# Reading a nanobody interface one swap at a time

The starting design is a 121-residue nanobody that sits on a mostly helical surface of a HEPN AbiU2-like domain-containing protein from Gammaproteobacteria. All structures and binding effects here are model predictions, not experimental findings.

Target sequence: MNNTPIKDFQAHVSKERTHLSQVRRAFTTGLEIETIDPGLVNFYVVCCDYLEYALSRLIAQDYILHDLLVPHIEPKNQEYLDKLTRLQKGLNAMESAIEKLSAAKNNLIRSGLYETEEFKEEARSFLDVFLNMLASNRHSTIDLEQKVFTPKDWEKLAGVTEESIQMEEKLFLNTKLSAPKGCDPDSFPPLGHHQQPS

Starting nanobody: QVQLQESGGGLVQAGGSLRLSCAASGRIFIILLLGWFRQAPGTEREFVAAILRSISPTYYADSVKGRFTISIDKAKNTVYLQMNSLKPEDTAVYYCAADRVFDVTGPYDYWGQGTQVTVSS

Modelled complex:
């Protein structure tokens, strides 16, 4: 199943980020499908399960990052205070969007085909919030992290455990197994590679 | 940044049932894992049950499987422990715990104050 050793936690985080991008793209593509059947409804549900889990991990990592950085920041550093404020606003918006997506998923599970259009509307709104959060995180604290973090700090930030690997792989696999034609998450390029025009 | 408040403890006869509640407040989105631990006098604290907050898979200690059920009400940010078929051996202080890392039996960062459960014969 998982051939990457647990000790290579940075490789696990990189894989999680790649899978998150692939599922988002697959979900976006699936929301454009007009003909709705129970298989497509199931695909929507398993994509939501993946996204809720993966984004909850990403949010927790951002708070761990904050806790690890704070002791190394001068108290009057207004630039960092402004970055934290913008990050917090984006995280609050993402948290709200996840709650709404979760509620829409639960309604879809109860009602099936009858509430598919309401679900799609909420899912598109969620994706807009997610993409805006990614764009607004362009400013990085990576230089300070690289200067002050120990190997234990990087491991804590990653938050990788046997449980997290197994859950992420299970949820990702569910999206692949449920994907309609054209929506296989594996068909989208991995993160970290420069894309060449086809 | 996270506060946990247990309730629902008390005295109950063997074979009876009890439901513990744990209300989480503060920055709850940092929490991946919510759990219950217990400690009887003269013993080390032991794992009882845990639940992932986001999508609700559950985990149990072998000693409570089939008798205890952990659940979550995400709208109220409250986790529950339904304890059935209680035994005198279940007598302990029960602690709610929460963590930012998905490590079911590992150390947890946030703890409640505990609630006493006493099972008499």
């Amino acid at each position: 199943m998982n051939n990457t050793p647990i000790k290579d936690f940075q490789a696990h985080v990189s894989k999680e980020r790649t899978h998150l991008s692939q599922v988002r793209r697959a979900f976006t593509t699936g929301l454009e499908i007009e003909t709705i059947d129970p298989g497509l409804v199931n695909f929507y549900v398993v994509c939501c399960d993946y996204l809720e889990y993966a984004l909850s991990r990403l949010i927790a990592q951002d708070y761990i990052l904050h806790d690890l950085l704070v002791p190394h920041i001068e108290p009057k550093n207004q630039e960092y205070l402004d970055k934290l404020t913008r990050l917090q606003k984006g995280l609050n918006a993402m948290e709200s969007a996840i709650e709404k997506l979760s509620a829409a998923k639960n309604n879809l599970i109860r009602s099936g085909l009858y509430e598919t259009e309401e679900f799609k509307e909420e899912a598109r709104s969620f994706l807009d919030v997610f993409l805006n959060m990614l764009a607004s995180n362009r400013h990085s604290t990576i230089d300070l992290e690289q200067k002050v973090f120990t190997p234990k700090d990087w491991e804590k930030l990653a938050g990788v455990t046997e449980e997290s690997i197994q859950m992420e792989e299970k949820l990702f696999l569910n999206t692949k197994l449920s994907a309609p034609k054209g929506c296989d998450p594996d068909s989208f390029p991995p993160l970290g590679h420069h894309q060449q025009p086809s | 940044q996270v506060q946990l408040q247990e309730s629902g403890g008390g005295l109950v006869q063997a074979g009876g049932s009890l439901r513990l509640s744990c209300a989480a407040s503060g920055r709850i989105f940092i929490i991946l894992l919510l759990g219950w631990f217990r400690q009887a006098p003269g013993t080390e604290r032991e794992f009882v049950a845990a639940i992932l907050r986001s999508i609700s898979p559950t985990y149990y200690a072998d000693s409570v499987k089939g008798r205890f059920t952990i659940s979550i009400d995400k709208a109220k940010n409250t986790v529950y422990l339904q304890m059935n078929s209680l035994k005198p051996e279940d007598t302990a202080v029960y602690y709610c715990a929460a963590d930012r890392v998905f490590d079911v039996t590992g150390p947890y960062d946030y703890w409640g104050q505990g609630t006493q459960v006493t099972v008499s014969s």

Residues are numbered sequentially along each chain, not by an antibody scheme. All three binding loops (CDRs) reach the target. CDR1 lies across target A60, Y63 and E95, while CDR2 sets hydrophobic side chains against target Y53, M167 and L171. In CDR3, F102 also meets target Y53 and M167, and R100 forms a salt bridge with target D67.

## 1. L52→N

Binder L52, in CDR2, rests against target Y53 and M167. Swapping it for asparagine is likely a setback. The mutant has no reliable pose to inspect, but a polar amide is plausibly a poor partner for an aromatic ring and a methionine.

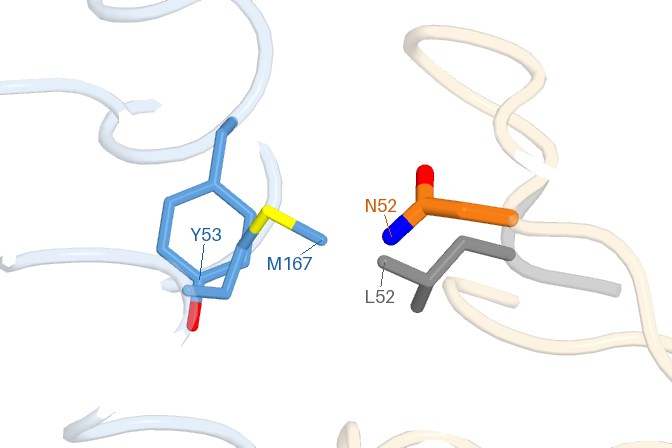
L52→N beside target Y53 and M167, with the old side chain gray, the new one orange and target residues blue. The close-ups each come from a single predicted structure, whose polar contacts are dashed; some don't hold up in repeat predictions, and the text doesn't count them.

## 2. V104→G

Binder V104, in CDR3, hydrogen-bonds through its backbone to target E163. With glycine here, the predicted effect on binding is unfavorable. The mutant cannot be placed with confidence. Glycine keeps the backbone groups, so the cost may lie in a floppier loop or the missing side chain.

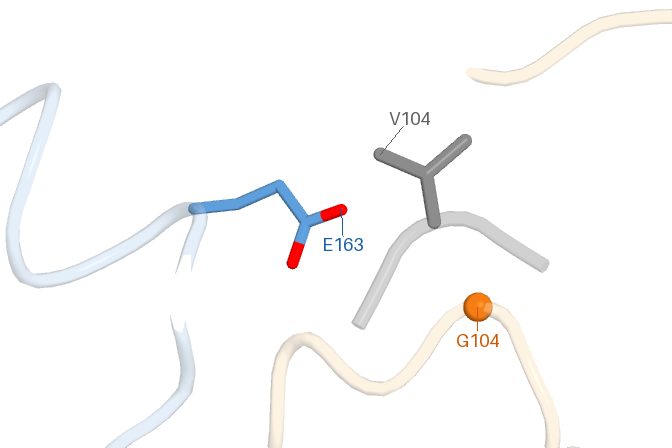
V104→G with target E163.

## 3. I30→S

Binder I30, in CDR1, leans on target Y63. If serine is introduced, binding is predicted to improve greatly, and this mutant replaces the starting design as the current lead.

Serine still touches Y63, and over in CDR3, binder D109 gains a salt bridge with target K156. A smaller side chain may let the whole nanobody settle differently, which would explain a new contact in another loop.

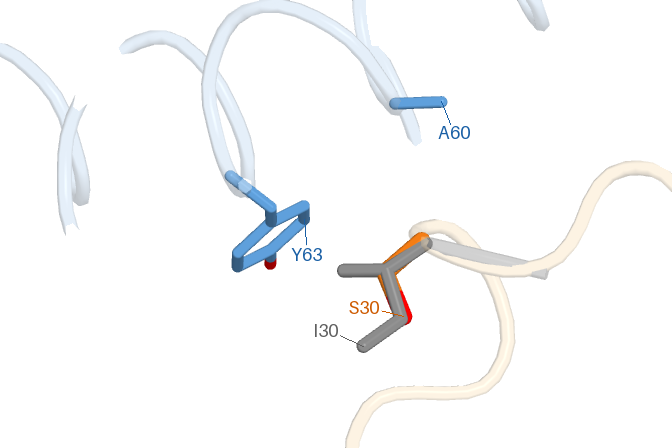
I30→S with target A60 and Y63.

## 4. S54→K

Binder S54, in CDR2, only grazes target E52, Y53 and S56. Following a swap to lysine, the modelled complex is far less stable than that of the current lead.

Lysine contacts target S56 and forms a salt bridge with target E95, but binder F29, L52 and I55 lose their respective contacts with target E99, M167 and L171. Fitting the long side chain seems to cost more packing than the charge pair repays.

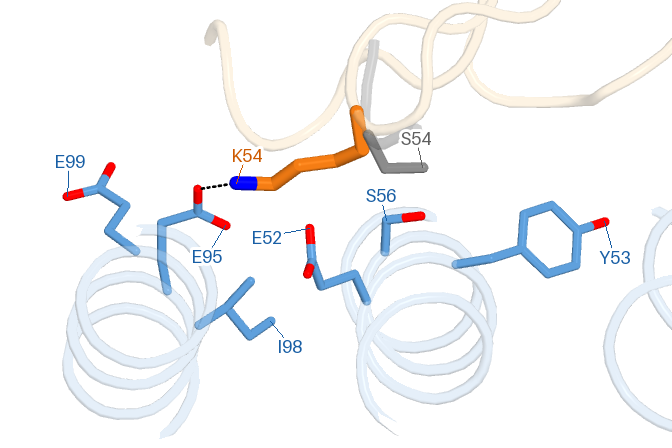
S54→K with target E52, Y53, S56, E95, I98 and E99.

## 5. S54→Y

The same lightly engaged binder serine now becomes tyrosine. Predicted engagement of the target wanes sharply. The ring lies against target E52, S56 and I98, while binder L32 loses target A60 and binder L52 loses target M167. As with lysine, added bulk here probably displaces existing contacts.

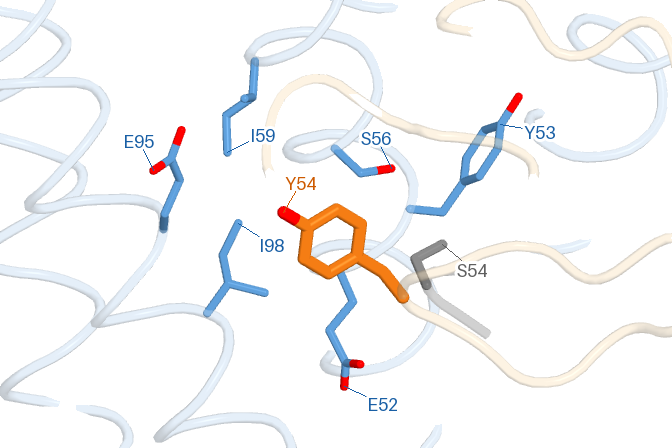
S54→Y with target E52, Y53, S56, I59, E95 and I98.

## 6. D103→G

Binder D103, in CDR3, holds its negative charge close to that of target E163. Under a swap to glycine, the interface is expected to become neither stronger nor weaker, and the current lead keeps its aspartate.

Glycine just brushes E163. Perhaps the repulsion is mild, or its relief is offset by extra loop flexibility.

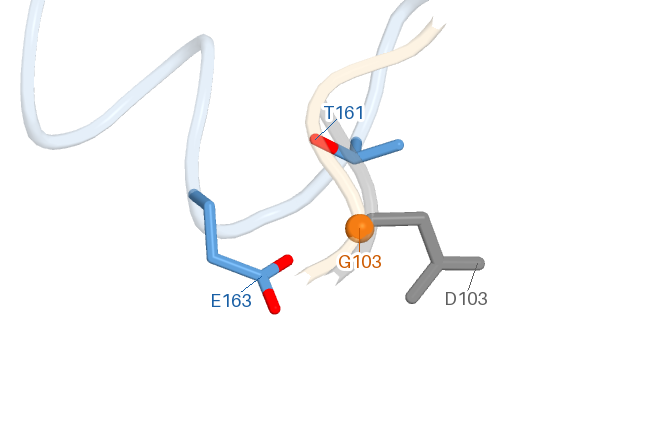
D103→G with target T161 and E163.

## 7. F29→H

Binder F29, in CDR1, lies against target E95 and E99. Histidine in its place is likely a major setback.

The new ring contacts target Y63 instead. Binder P57 loses target M167, and the salt bridge from binder D109 to target K156 disappears. Glutamates have nonpolar stems, which phenylalanine may cover better than the smaller, more polar histidine.

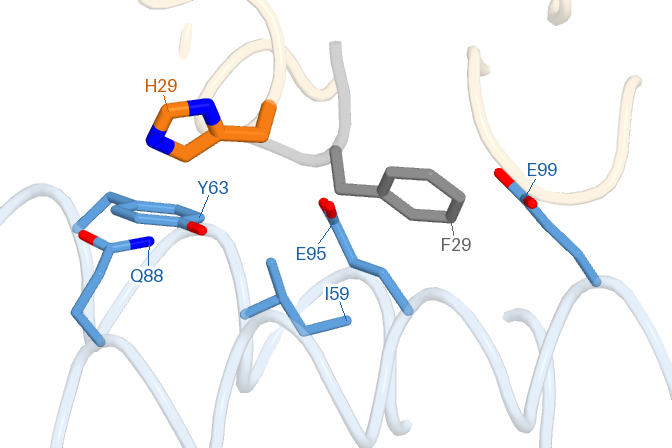
F29→H with target I59, Y63, Q88, E95 and E99.

## 8. S30→T

Binder S30, which touches target Y63, becomes threonine. The computed call on binding is unfavorable. The Y63 contact stays, but binder D109 no longer pairs with target K156. Because threonine keeps the hydroxyl, its extra methyl group and branched shape are the probable cause.

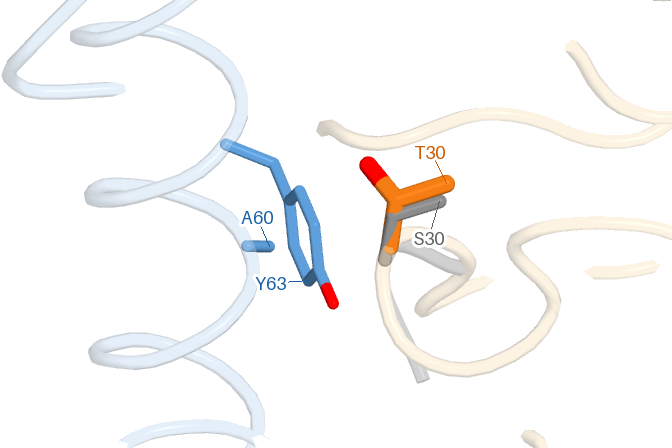
S30→T with target A60 and Y63.

## 9. F102→N

Binder F102 nestles among target Y53, E163, S164 and M167, and its backbone hydrogen-bonds to target T161. If asparagine is introduced, binding is predicted to weaken.

Asparagine keeps the backbone bond and the contacts with E163 and S164, and it hydrogen-bonds to Y53. Binder D103 also picks up target T161. However, position 102 no longer reaches M167, and the additions apparently cannot replace a well-fitted nonpolar ring.

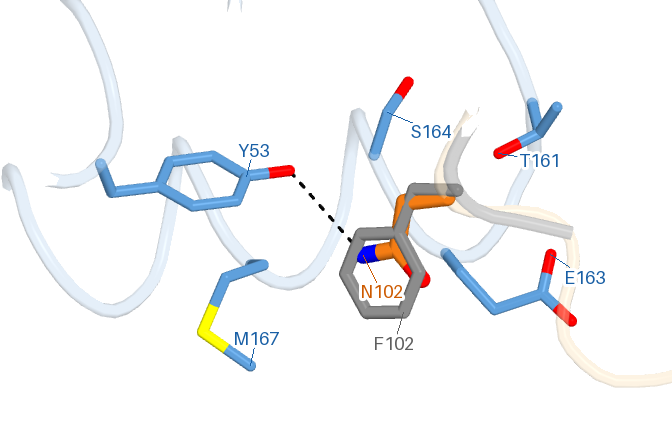
F102→N with target Y53, T161, E163, S164 and M167.

## 10. S30→F

Phenylalanine replaces binder S30 against target Y63. Following this swap, the complex is predicted to be less stable.

The ring still meets Y63, but binder R27 loses a salt bridge that it makes with target D67 in the current lead, and binder F29 loses target E99. Bulk here may push these CDR1 neighbors out of position.

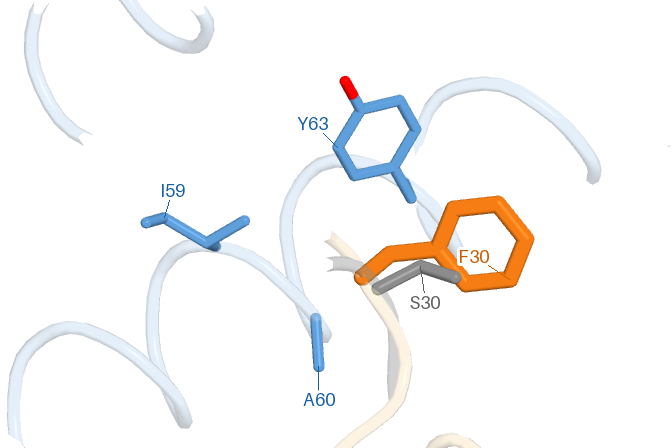
S30→F with target I59, A60 and Y63.

## 11. I55→R

Binder I55, in CDR2, contacts target D49 and L171 in the current lead. With arginine here, modelled engagement falls steeply.

No dependable pose emerges. Although acidic target residues lie nearby, a long charged side chain probably cannot reproduce the compact hydrophobic contact with L171.

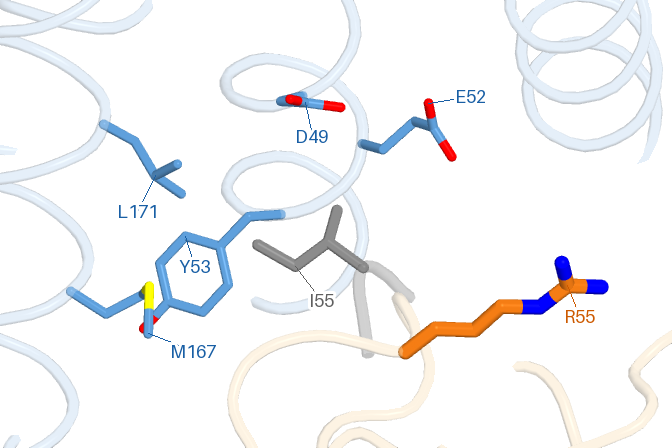
I55→R laid onto the earlier design's pose, with target D49, E52, Y53, M167 and L171.

## 12. F102→Y

Tyrosine adds a hydroxyl to binder F102, the ring amid target Y53, E163, S164 and M167. Under this swap, the interface is expected to become much weaker.

The mutant's placement is uncertain, but the site may lack room or a hydrogen-bond partner for the hydroxyl. Together with the asparagine mutant, this suggests that both shape and nonpolar character matter.

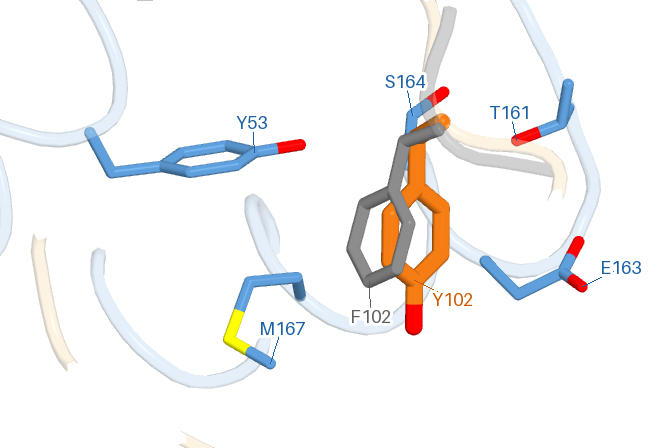
F102→Y laid onto the earlier design's pose, with target Y53, T161, E163, S164 and M167.

## 13. S30→Y

Binder S30, beside target Y63, now becomes tyrosine. This swap is likely a large setback.

The Y63 contact survives, but binder R27, F29 and L32 lose target D67, E99 and A60, respectively. Every residue tried at position 30 touches Y63, so what separates them seems to be how well the rest of the interface accommodates their size.

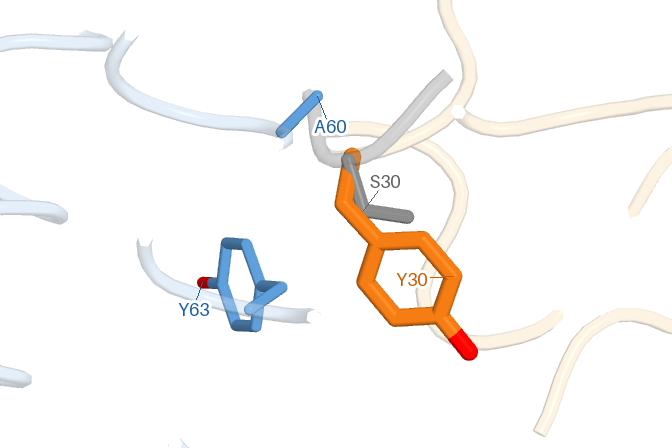
S30→Y with target A60 and Y63.

## 14. S56→G

The binder's own S56, in CDR2, makes no consistent contact with the target. With glycine here, the predicted effect on binding is favorable, and this mutant, which also carries S30, becomes the current lead.

Glycine has no steady target partner either, so contacts do not explain the gain. It may permit a backbone turn that suits the flanking binder residues I55 and P57.

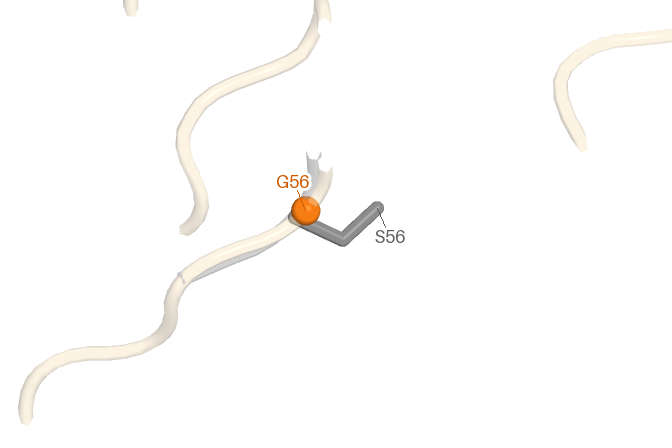
S56→G in the binder, with no target residue close enough to be drawn.

## 15. L32→K

Binder L32, in CDR1, sits against target S56, R57 and A60. If lysine is introduced, binding is predicted to weaken greatly, so the current lead stands.

There is no trustworthy pose for the mutant. A likely difficulty is that lysine brings a positive charge into a packed site next to the positive target R57.

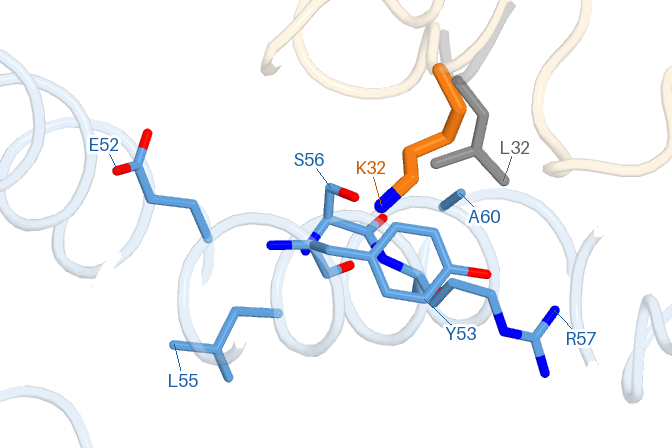
L32→K laid onto the earlier design's pose, with target E52, Y53, L55, S56, R57 and A60.

## The final design and what the target wants

The best design is mutant 14, which carries I30→S and S56→G. It is predicted to bind far better than the starting nanobody, and its interface is modelled with confidence.

Final nanobody: QVQLQESGGGLVQAGGSLRLSCAASGRIFSILLLGWFRQAPGTEREFVAAILRSIGPTYYADSVKGRFTISIDKAKNTVYLQMNSLKPEDTAVYYCAADRVFDVTGPYDYWGQGTQVTVSS

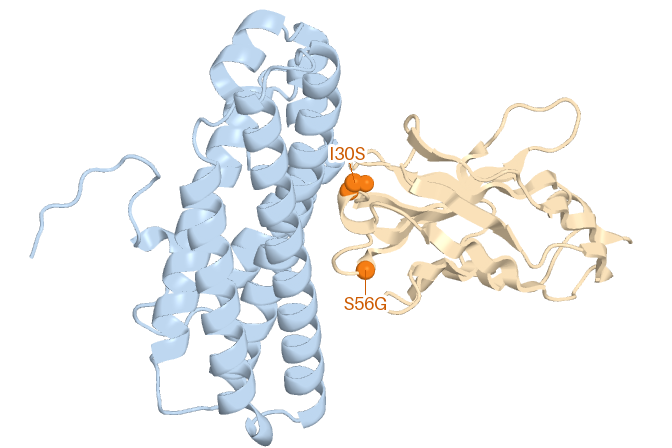
The whole final complex, with the target pale blue, the binder pale orange and side chains that differ from the start as orange spheres.

The predictions favor a binder anchored by well-fitted hydrophobic side chains. Binder L52 and F102 cover target Y53 and M167, binder I55 reaches target L171, binder L32 meets target A60, and binder F29 lies on target I59, E95 and E99. Every more polar or charged replacement tried at these positions fares worse. Around them, binder R27 and R100 form salt bridges with target D67, and binder D109 with target K156, though no swap tests these directly. The CDR3 backbone adds hydrogen bonds to target T161 and E163.

Between the anchors, the predictions favor small binder residues: serine at 30 and 54, and glycine at 56. Glycine is no general remedy, since it is neutral at 103 and worse than valine at 104. The changes to avoid are added bulk at 30 or 54, a hydroxyl on the ring at 102, and new polar contacts that come at the expense of existing packing.